Mutations in a minibinder designed against a bacterial MmcQ/YjbR family protein

The target is a bacterial DNA-binding protein of the MmcQ/YjbR family, or possibly one domain of it.

Target sequence: MNDPTQPICEKAMAFPDVVKGMSCNQTSFKASKSKFLFIGPGPKGQGYKAMFKLDQSAPQARELAEKEPGRYKIGASAGWVTVLFTAEKPMPKIVWEKWLKESYQLSCK

Starting binder sequence: SSEEARALREILRILKAQIRNLQRIIRALKRIFRSRSGSGSMSKEDERIIDILQDILDSMANAYEILEDMLDELKAQ

The predicted pose of the binder on its target:
């Protein structure tokens, strides 16, 4: 069965100067200035979790968190957004591609 | 246990405060470092200090969310 985190991780590593690491039970990806993705197992090992740093897409993330609070959560640290997803209901590609690129670009500055 | 949940809630409270404090420290240092340059850009040494602190802040953000998941798991038991 496919792993819905794999395409996200592959795209993250395709950006320039990315360093992959570990953070607790999550995989971390660091750009030149800061980390831009934490991704791995969801709570209780059920499903998956990804954290993105957002600015321009933050209003979109807040709207999604209001509509789907079981999937999107605004993090305690400013800018960070958490997404919970499964192989059966993965993150929409259009959303994670956009958020991943934004998070990477913010983390190069 | 309820004692574990209570301990985690206190840890989360402390960690959230430290996240906020570190953000304030980073902002204040950026202001100081940019003021020293006169041009609004920081020296490479000053940027390295900010980078180290930002890395710590990023790690604290991730750790907070993982610990919050643990608290939710304890409350569901």
């Amino acid at each position: 069965m496919n792993d819905p985190t794999q395409p996200i991780c592959e795209k993250a590593m395709a950006f320039p100067d990315v360093v992959k690491g570990m953070s607790c039970n999550q995989t971390s990806f660091k750009a030149s200035k800061s980390k831009f993705l934490f991704i791995g197992p969801g709570p209780k090992g059920q499903g998956y979790k990804a954290m993105f740093k957002l600015d321009q897409s933050a209003p979109q993330a807040r709207e999604l968190a209001e509509k789907e609070p079981g999937r999107y959560k605004i993090g305690a640290s400013a800018g960070w957004v958490t997404v919970l997803f499964t192989a059966e209901k993965p993150m929409p590609k259009i959303v994670w591609e956009k958020w991943l690129k934004e998070s990477y670009q913010l983390s190069c500055k | 246990s309820s004692e574990e949940a209570r301990a985690l809630r206190e840890i989360l409270r402390i960690l959230k405060a430290q996240i906020r404090n570190l953000q304030r420290i980073i902002r204040a240092l950026k202001r100081i470092f940019r003021s020293r340059s006169g041009s609004g850009s920081m020296s490479k040494e000053d940027e390295r200090i900010i980078d180290i602190l930002q890395d710590i802040l990023d790690s604290m953000a991730n750790a907070y969310e993982i610990l919050e998941d643990m608290l939710d798991e304890l409350k569901a038991q």

All structures, and all judgments of whether a mutation strengthens, weakens or preserves binding, are computed rather than measured.

Under E47K/E68R, the predicted affinity of the binder falls below that of the starting design. Both glutamates lie on the binder's second helix, where E47 forms a salt bridge with target K33 and E68 with target K73. Neither replacement holds a steady contact, and a new hydrogen bond from binder Q23 to target S77 does not make up the difference. Positive side chains facing lysines are a likely cause, although the two charge reversals cannot be weighed separately.

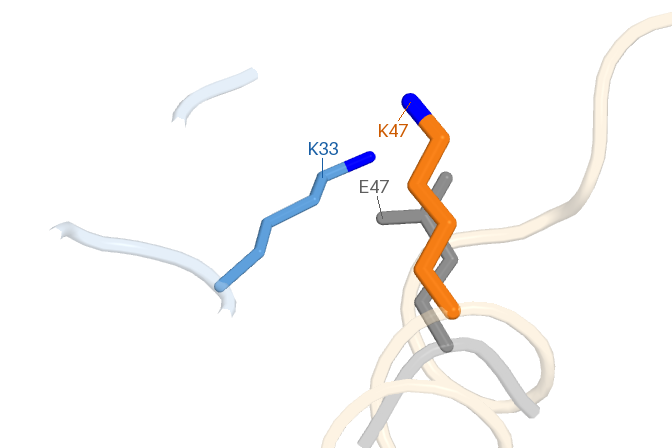
E47K beside target K33, with the old side chain in gray, the new one in orange and target residues in blue. The close-ups each come from a single predicted structure, whose polar contacts are dashed; the text goes by what most predictions agree on, which may be fewer bonds.

The mutant E47W/A61V has a far lower predicted affinity than the starting design. It cannot be placed reliably on the target, so its contacts are unknown. Tryptophan cannot form the salt bridge of E47 with target K33, and valine adds branched bulk where the small A61, also on the second helix, rests against target W80. Either change could contribute.

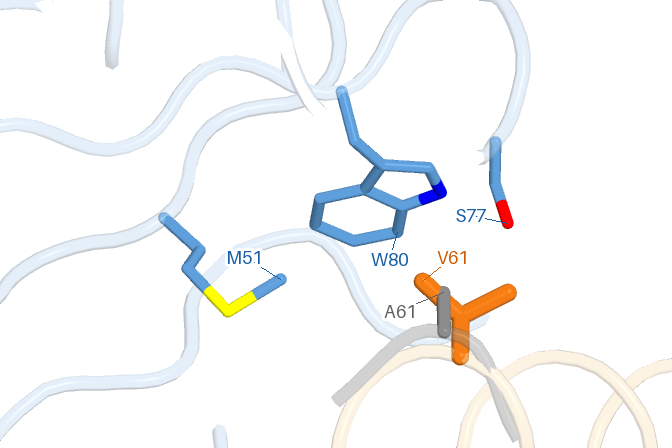
A61V with target M51, S77 and W80.

E65D/D69N amounts to a large loss in predicted binding, again without a dependable model of the complex. In the starting design, E65 on the second helix lies against target M51, pairs with target K73 and hydrogen bonds to the backbone of target A76. One turn along, D69 meets target P43 and pairs with target K49. Shortening one acid while neutralizing the other may leave these lysines poorly matched.

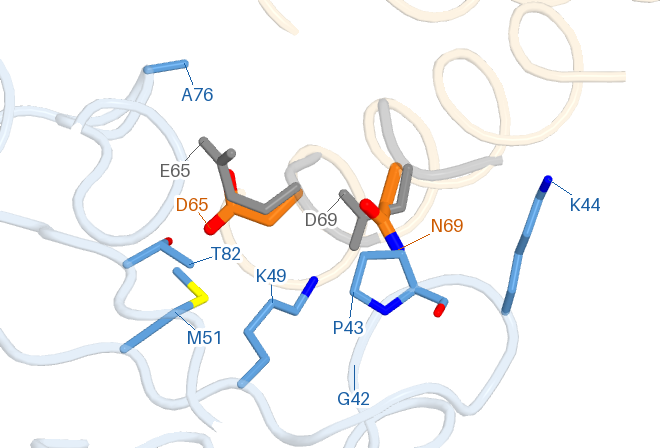
E65D/D69N laid onto the earlier design's pose, with target residues including P43, K49, M51 and A76.

Modelling suggests that D51E/N62V leaves affinity far lower than before, and the binding arrangement is uncertain. D51E lengthens an acid on the second helix that pairs with target K33, but keeps its charge. N62V is the greater chemical change, since the amide of N62 hydrogen bonds to target S23 while lying against target F38 and M51, and valine has no polar side-chain group. That makes N62V a plausible cause, though it is not isolated here.

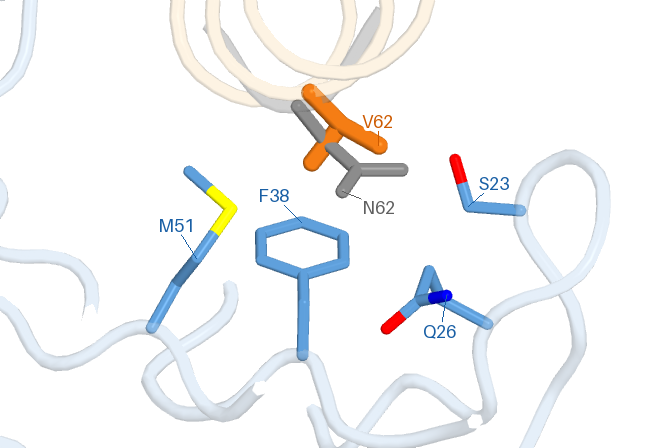
N62V with target S23, Q26, F38 and M51.

With K16L/S59T, predicted affinity rises above that of the starting design. L16, on the first helix, lies against target A76 as the lysine did, and T59, on the second, keeps the serine's hydrogen bond to target K35. The unchanged contacts do not explain the gain. Removing a positive charge near a lysine-rich surface could help, as could the extra methyl group of threonine. Both mutations are carried forward, and this becomes the best design so far.

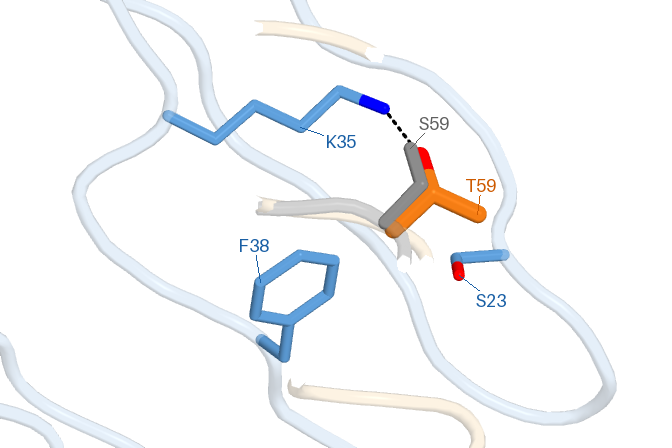
S59T with target S23, K35 and F38.

The mutant I66T shows increased predicted affinity relative to the best design so far. At this second-helix position, threonine touches target C24 just as isoleucine did. The new interactions arise elsewhere, as binder D58 gains a salt bridge with target K53 and binder N62 a hydrogen bond to target Q26. A smaller, more polar side chain may let the helix settle more favorably against the target's strands. I66T is carried forward.

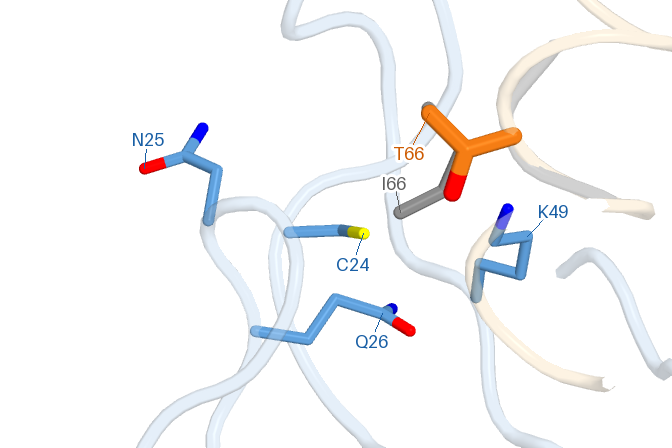
I66T with target C24, N25, Q26 and K49.

E65D, made alone, is a predicted loss for binding. The aspartate keeps the contact with target M51 and the salt bridge with target K73, and it adds a salt bridge with target K49 and a hydrogen bond to target T82. Binder I19 and D51 also come against target S77 and K33, respectively. However, the hydrogen bond to the backbone of target A76 disappears. In this setting, the glutamate's reach to that loop may be worth more than the new contacts, and E65 stays.

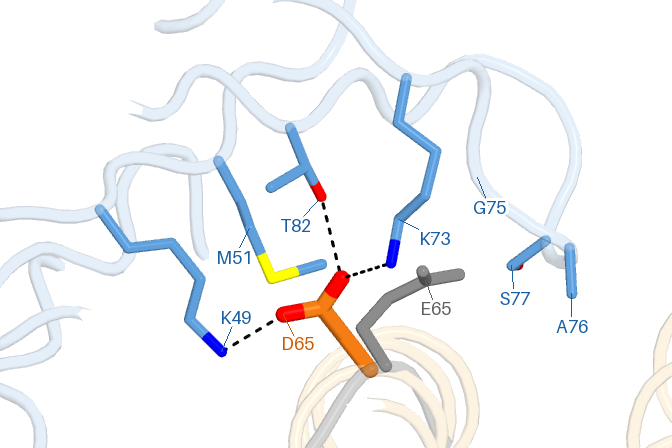
E65D with target residues including K49, M51, K73, A76 and T82.

The calculations suggest that D58F leaves affinity lower than in the best design so far. D58, on the second helix, lies against target K35 and W80, hydrogen bonds to the K35 backbone and pairs with target K53. Phenylalanine spreads across target K35, F36, F38, M51, F52, K53 and W80, but can form neither polar interaction. Nearby, binder D55 shifts toward target S34 and the K35 backbone and loses its salt bridge with target K30, while binder E47 and Q54 let go of target K33 and S34. The broader nonpolar contact apparently fails to repay this disruption of the charged network.

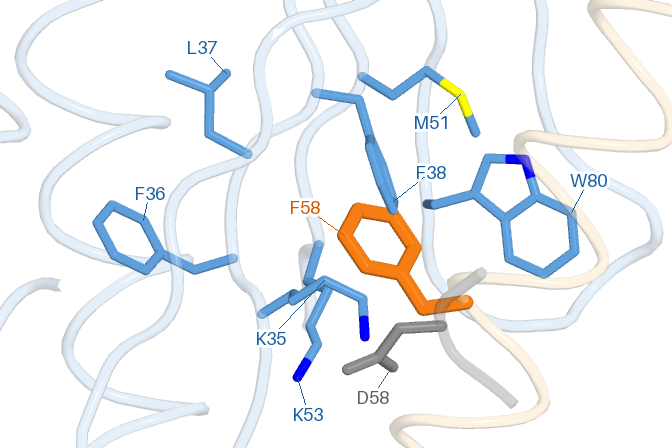
D58F with target residues including K35, F38, M51, K53 and W80.

Under N62F/A63V, modelled affinity drops sharply. F62 lies against target S23, C24, Q26 and F38, but the asparagine's hydrogen bonds to S23 and Q26 are gone, as is its contact with target M51. V63 loses the faint contact that alanine made with target C24. Binder Q54, D58 and T66 also lose close contacts with target S34, K35 and C24, respectively, which suggests that the larger side chains displace the helix. As with N62V, a nonpolar residue at 62 accompanies a large loss, though again alongside another mutation.

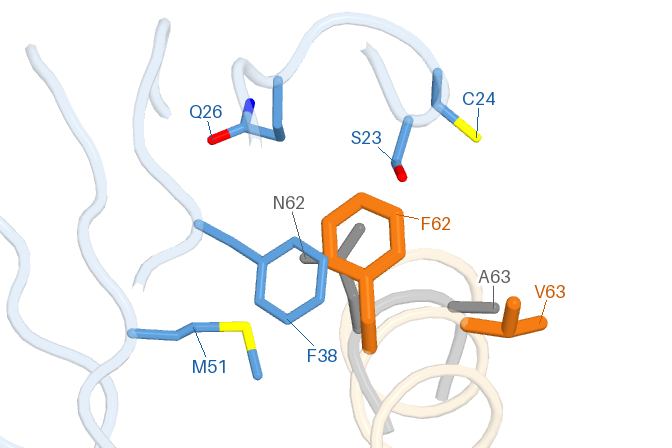
N62F/A63V with target S23, C24, Q26, F38 and M51.

The mutant A61K/E65F has greatly decreased predicted affinity relative to the best design so far, and no trustworthy bound structure emerges. Lysine puts a long, positive side chain where alanine fitted against target W80. Phenylalanine removes the carboxylate that engaged target K73 and the backbone of target A76. Crowding and a poorer charge match are both reasonable explanations.

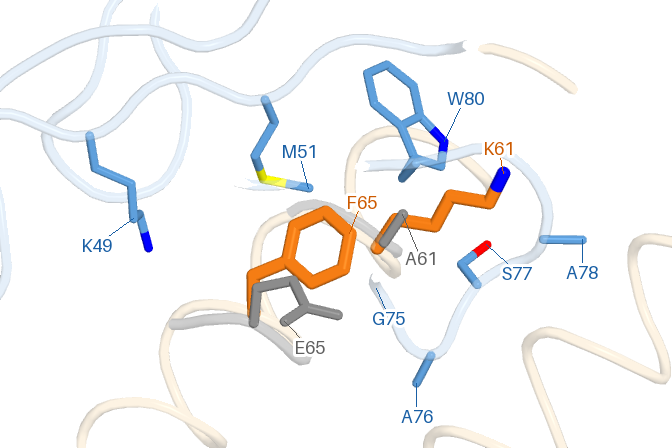
A61K/E65F laid onto the earlier design's pose, with target residues including K49, M51, A76 and W80.

D58E/T59A is a large loss for predicted binding. E58 retains the salt bridge with target K53 and the hydrogen bond to the backbone of target K35, but it leaves target W80 and reaches target S34. A59 lacks the hydroxyl that bonded to K35 and makes no lasting contact. Although binder I19 meets target S77, binder A61 parts from W80, and binder N62 loses target Q26 and M51. Keeping the charge at 58 is evidently not enough in this pair, and the longer acid, the missing hydroxyl or both may unseat the middle of the helix.

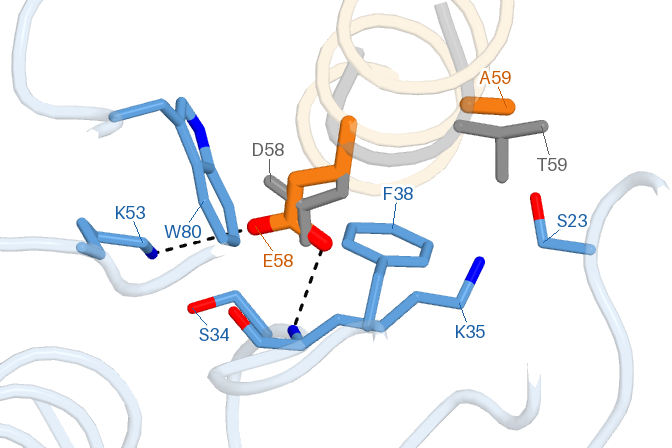
D58E/T59A with target S23, S34, K35, F38, K53 and W80.

The model suggests that A63W/E73V leaves affinity about where it was. Despite its size, W63 only grazes target S23 and C24. Near the end of the second helix, V73 lies against target K44 as the glutamate did, and elsewhere binder D51 draws closer to target K33. Both mutated positions seem to lie at the tolerant edge of the interface. Neither mutation is kept.

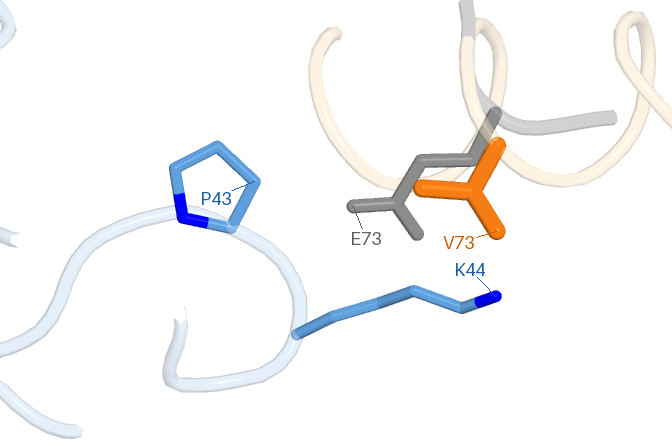
E73V with target P43 and K44.

With L16Q/Q23H, both on the first helix, predicted affinity hardly moves. Q16 has only a glancing contact with target A76, where leucine sat more closely. H23 hydrogen bonds to target S77, whereas glutamine merely brushed target S77 and A78, and binder I19 comes against S77 too. The changes may offset each other or may each matter little, and they are not carried forward.

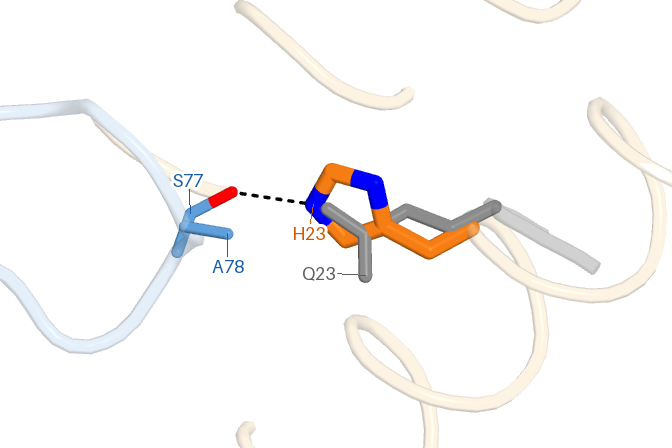
Q23H with target S77 and A78.

The binder mutant A76S roughly matches the best design so far in predicted affinity. This alanine, at the end of the second helix, has no steady contact with the target, and serine only skims target K44. The position is probably too peripheral for a hydroxyl to matter, and the alanine stays.

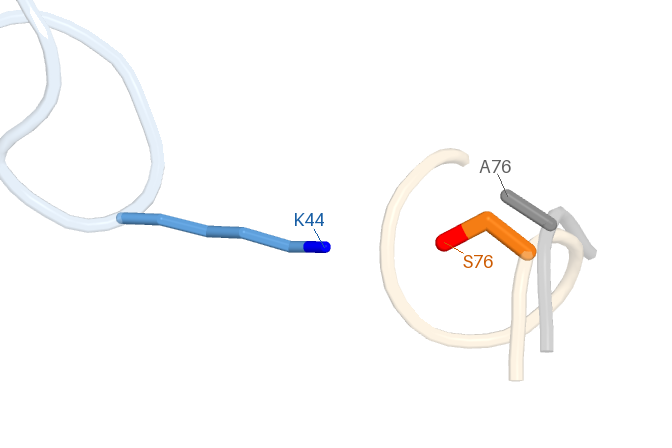
Binder A76S with target K44.

D51W/D69A counts as a loss for predicted binding. W51 lies against target K33 and K109 but gives up the aspartate's salt bridge with K33, and binder E47 loses its own bridge to that lysine. A69 still touches target P43 but cannot pair with target K49. Contact thus persists at both positions while the charge pairing is lost, which suggests that at least one of these acids is valuable for its charge.

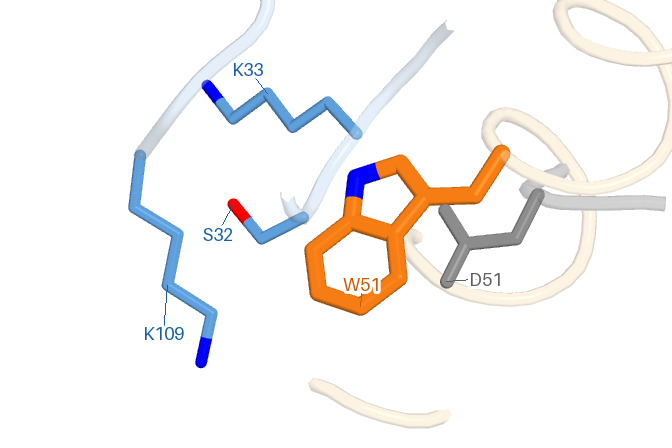
D51W with target S32, K33 and K109.

Modelling indicates that A61V/E65D leaves affinity essentially unchanged. V61 touches target S77 as well as W80. D65 behaves as it did alone, giving up the backbone of target A76 and engaging target K49 and T82. Binder Q23 gains a hydrogen bond to S77, while binder D58 loses its salt bridge with target K53. Because E65D alone was unfavorable, valine appears to compensate here, perhaps by supporting the target loop that the shorter acid releases. The pair is not kept.

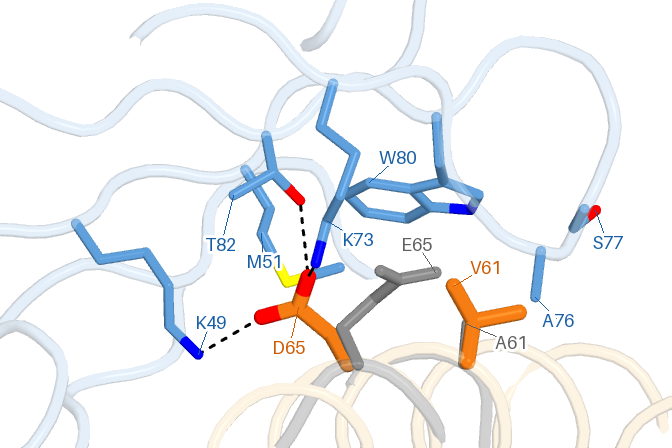
A61V/E65D with target residues including K49, M51, K73, S77, W80 and T82.

Under Q23E/A63M, predicted affinity moves upward. E23 hydrogen bonds to target S77 and to the backbone of target A78, residues that glutamine only brushed. Also on the first helix, I19 comes against S77 and R20 bonds to the backbone of target A76, while D51 on the second helix lies closer to target K33. M63, like alanine, scarcely reaches target C24. The contacts point to firmer anchoring of the first helix, though a contribution from A63M cannot be excluded. Both mutations enter the best design so far.

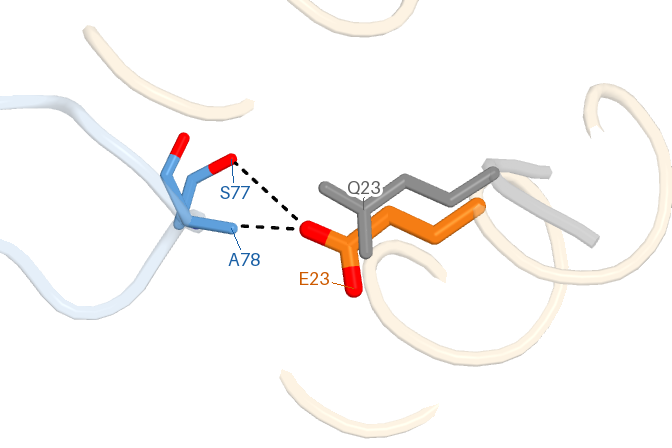
Q23E with target S77 and A78.

The mutant A61V, made on this new background, shows decreased predicted affinity. Valine again touches target S77 and W80, but binder I19 loses its contact with S77 and binder E23 its hydrogen bond to the backbone of target A78. The added bulk may compete with the first helix for this loop. Valine was tolerated alongside D65, so its effect seems to depend on its neighbors, and here alanine is retained.

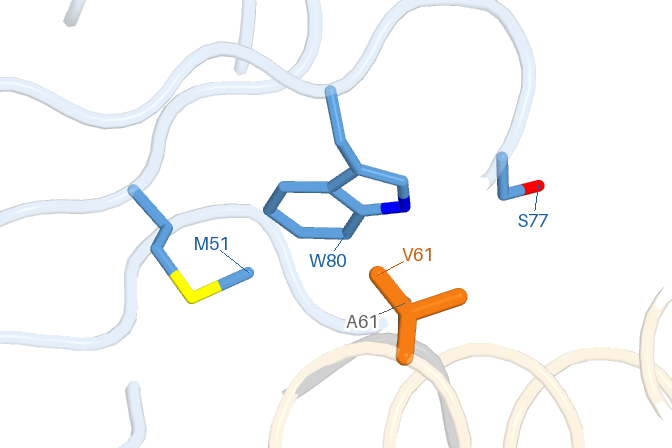
A61V with target M51, S77 and W80.

The best design overall is K16L/Q23E/S59T/A63M/I66T. It is predicted to bind far better than the starting design, and its interface is modelled with confidence.

Final binder sequence: SSEEARALREILRILLAQIRNLERIIRALKRIFRSRSGSGSMSKEDERIIDILQDILDTMANMYETLEDMLDELKAQ

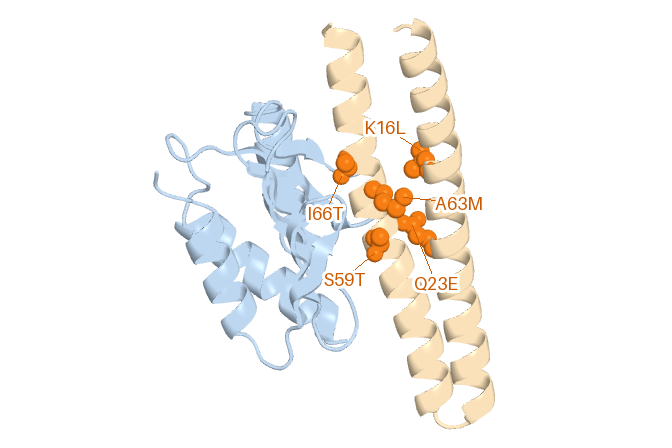
The final complex, with the target in pale blue, the binder in pale orange and the side chains that differ from the start as orange spheres.

The predictions favor a binder that lays an acidic helix along this target's lysines. Binder E47 and D51 meet target K33, D55 meets K30 and K35, D58 meets K53, E68 meets K73, and D69 meets K49. In the middle of that helix, the favored residues are a short acid at 58, a hydroxyl at 59 for target K35, a small alanine at 61 against target W80, and an asparagine at 62 that bonds to target S23 and Q26 beside F38 and M51. Glutamate is preferred at 65, where it reaches the backbone of target A76, and threonine is preferred to isoleucine at 66, next to target C24. On the first helix, I19, R20 and E23 hold the target loop from A76 to A78, while binder positions 63, 73 and 76 appear more permissive. The predictions argue against reversing or removing the lysine-facing charges, replacing the polar residues at 58 and 62 with nonpolar ones, and assuming that a side chain with more contacts will make a better design.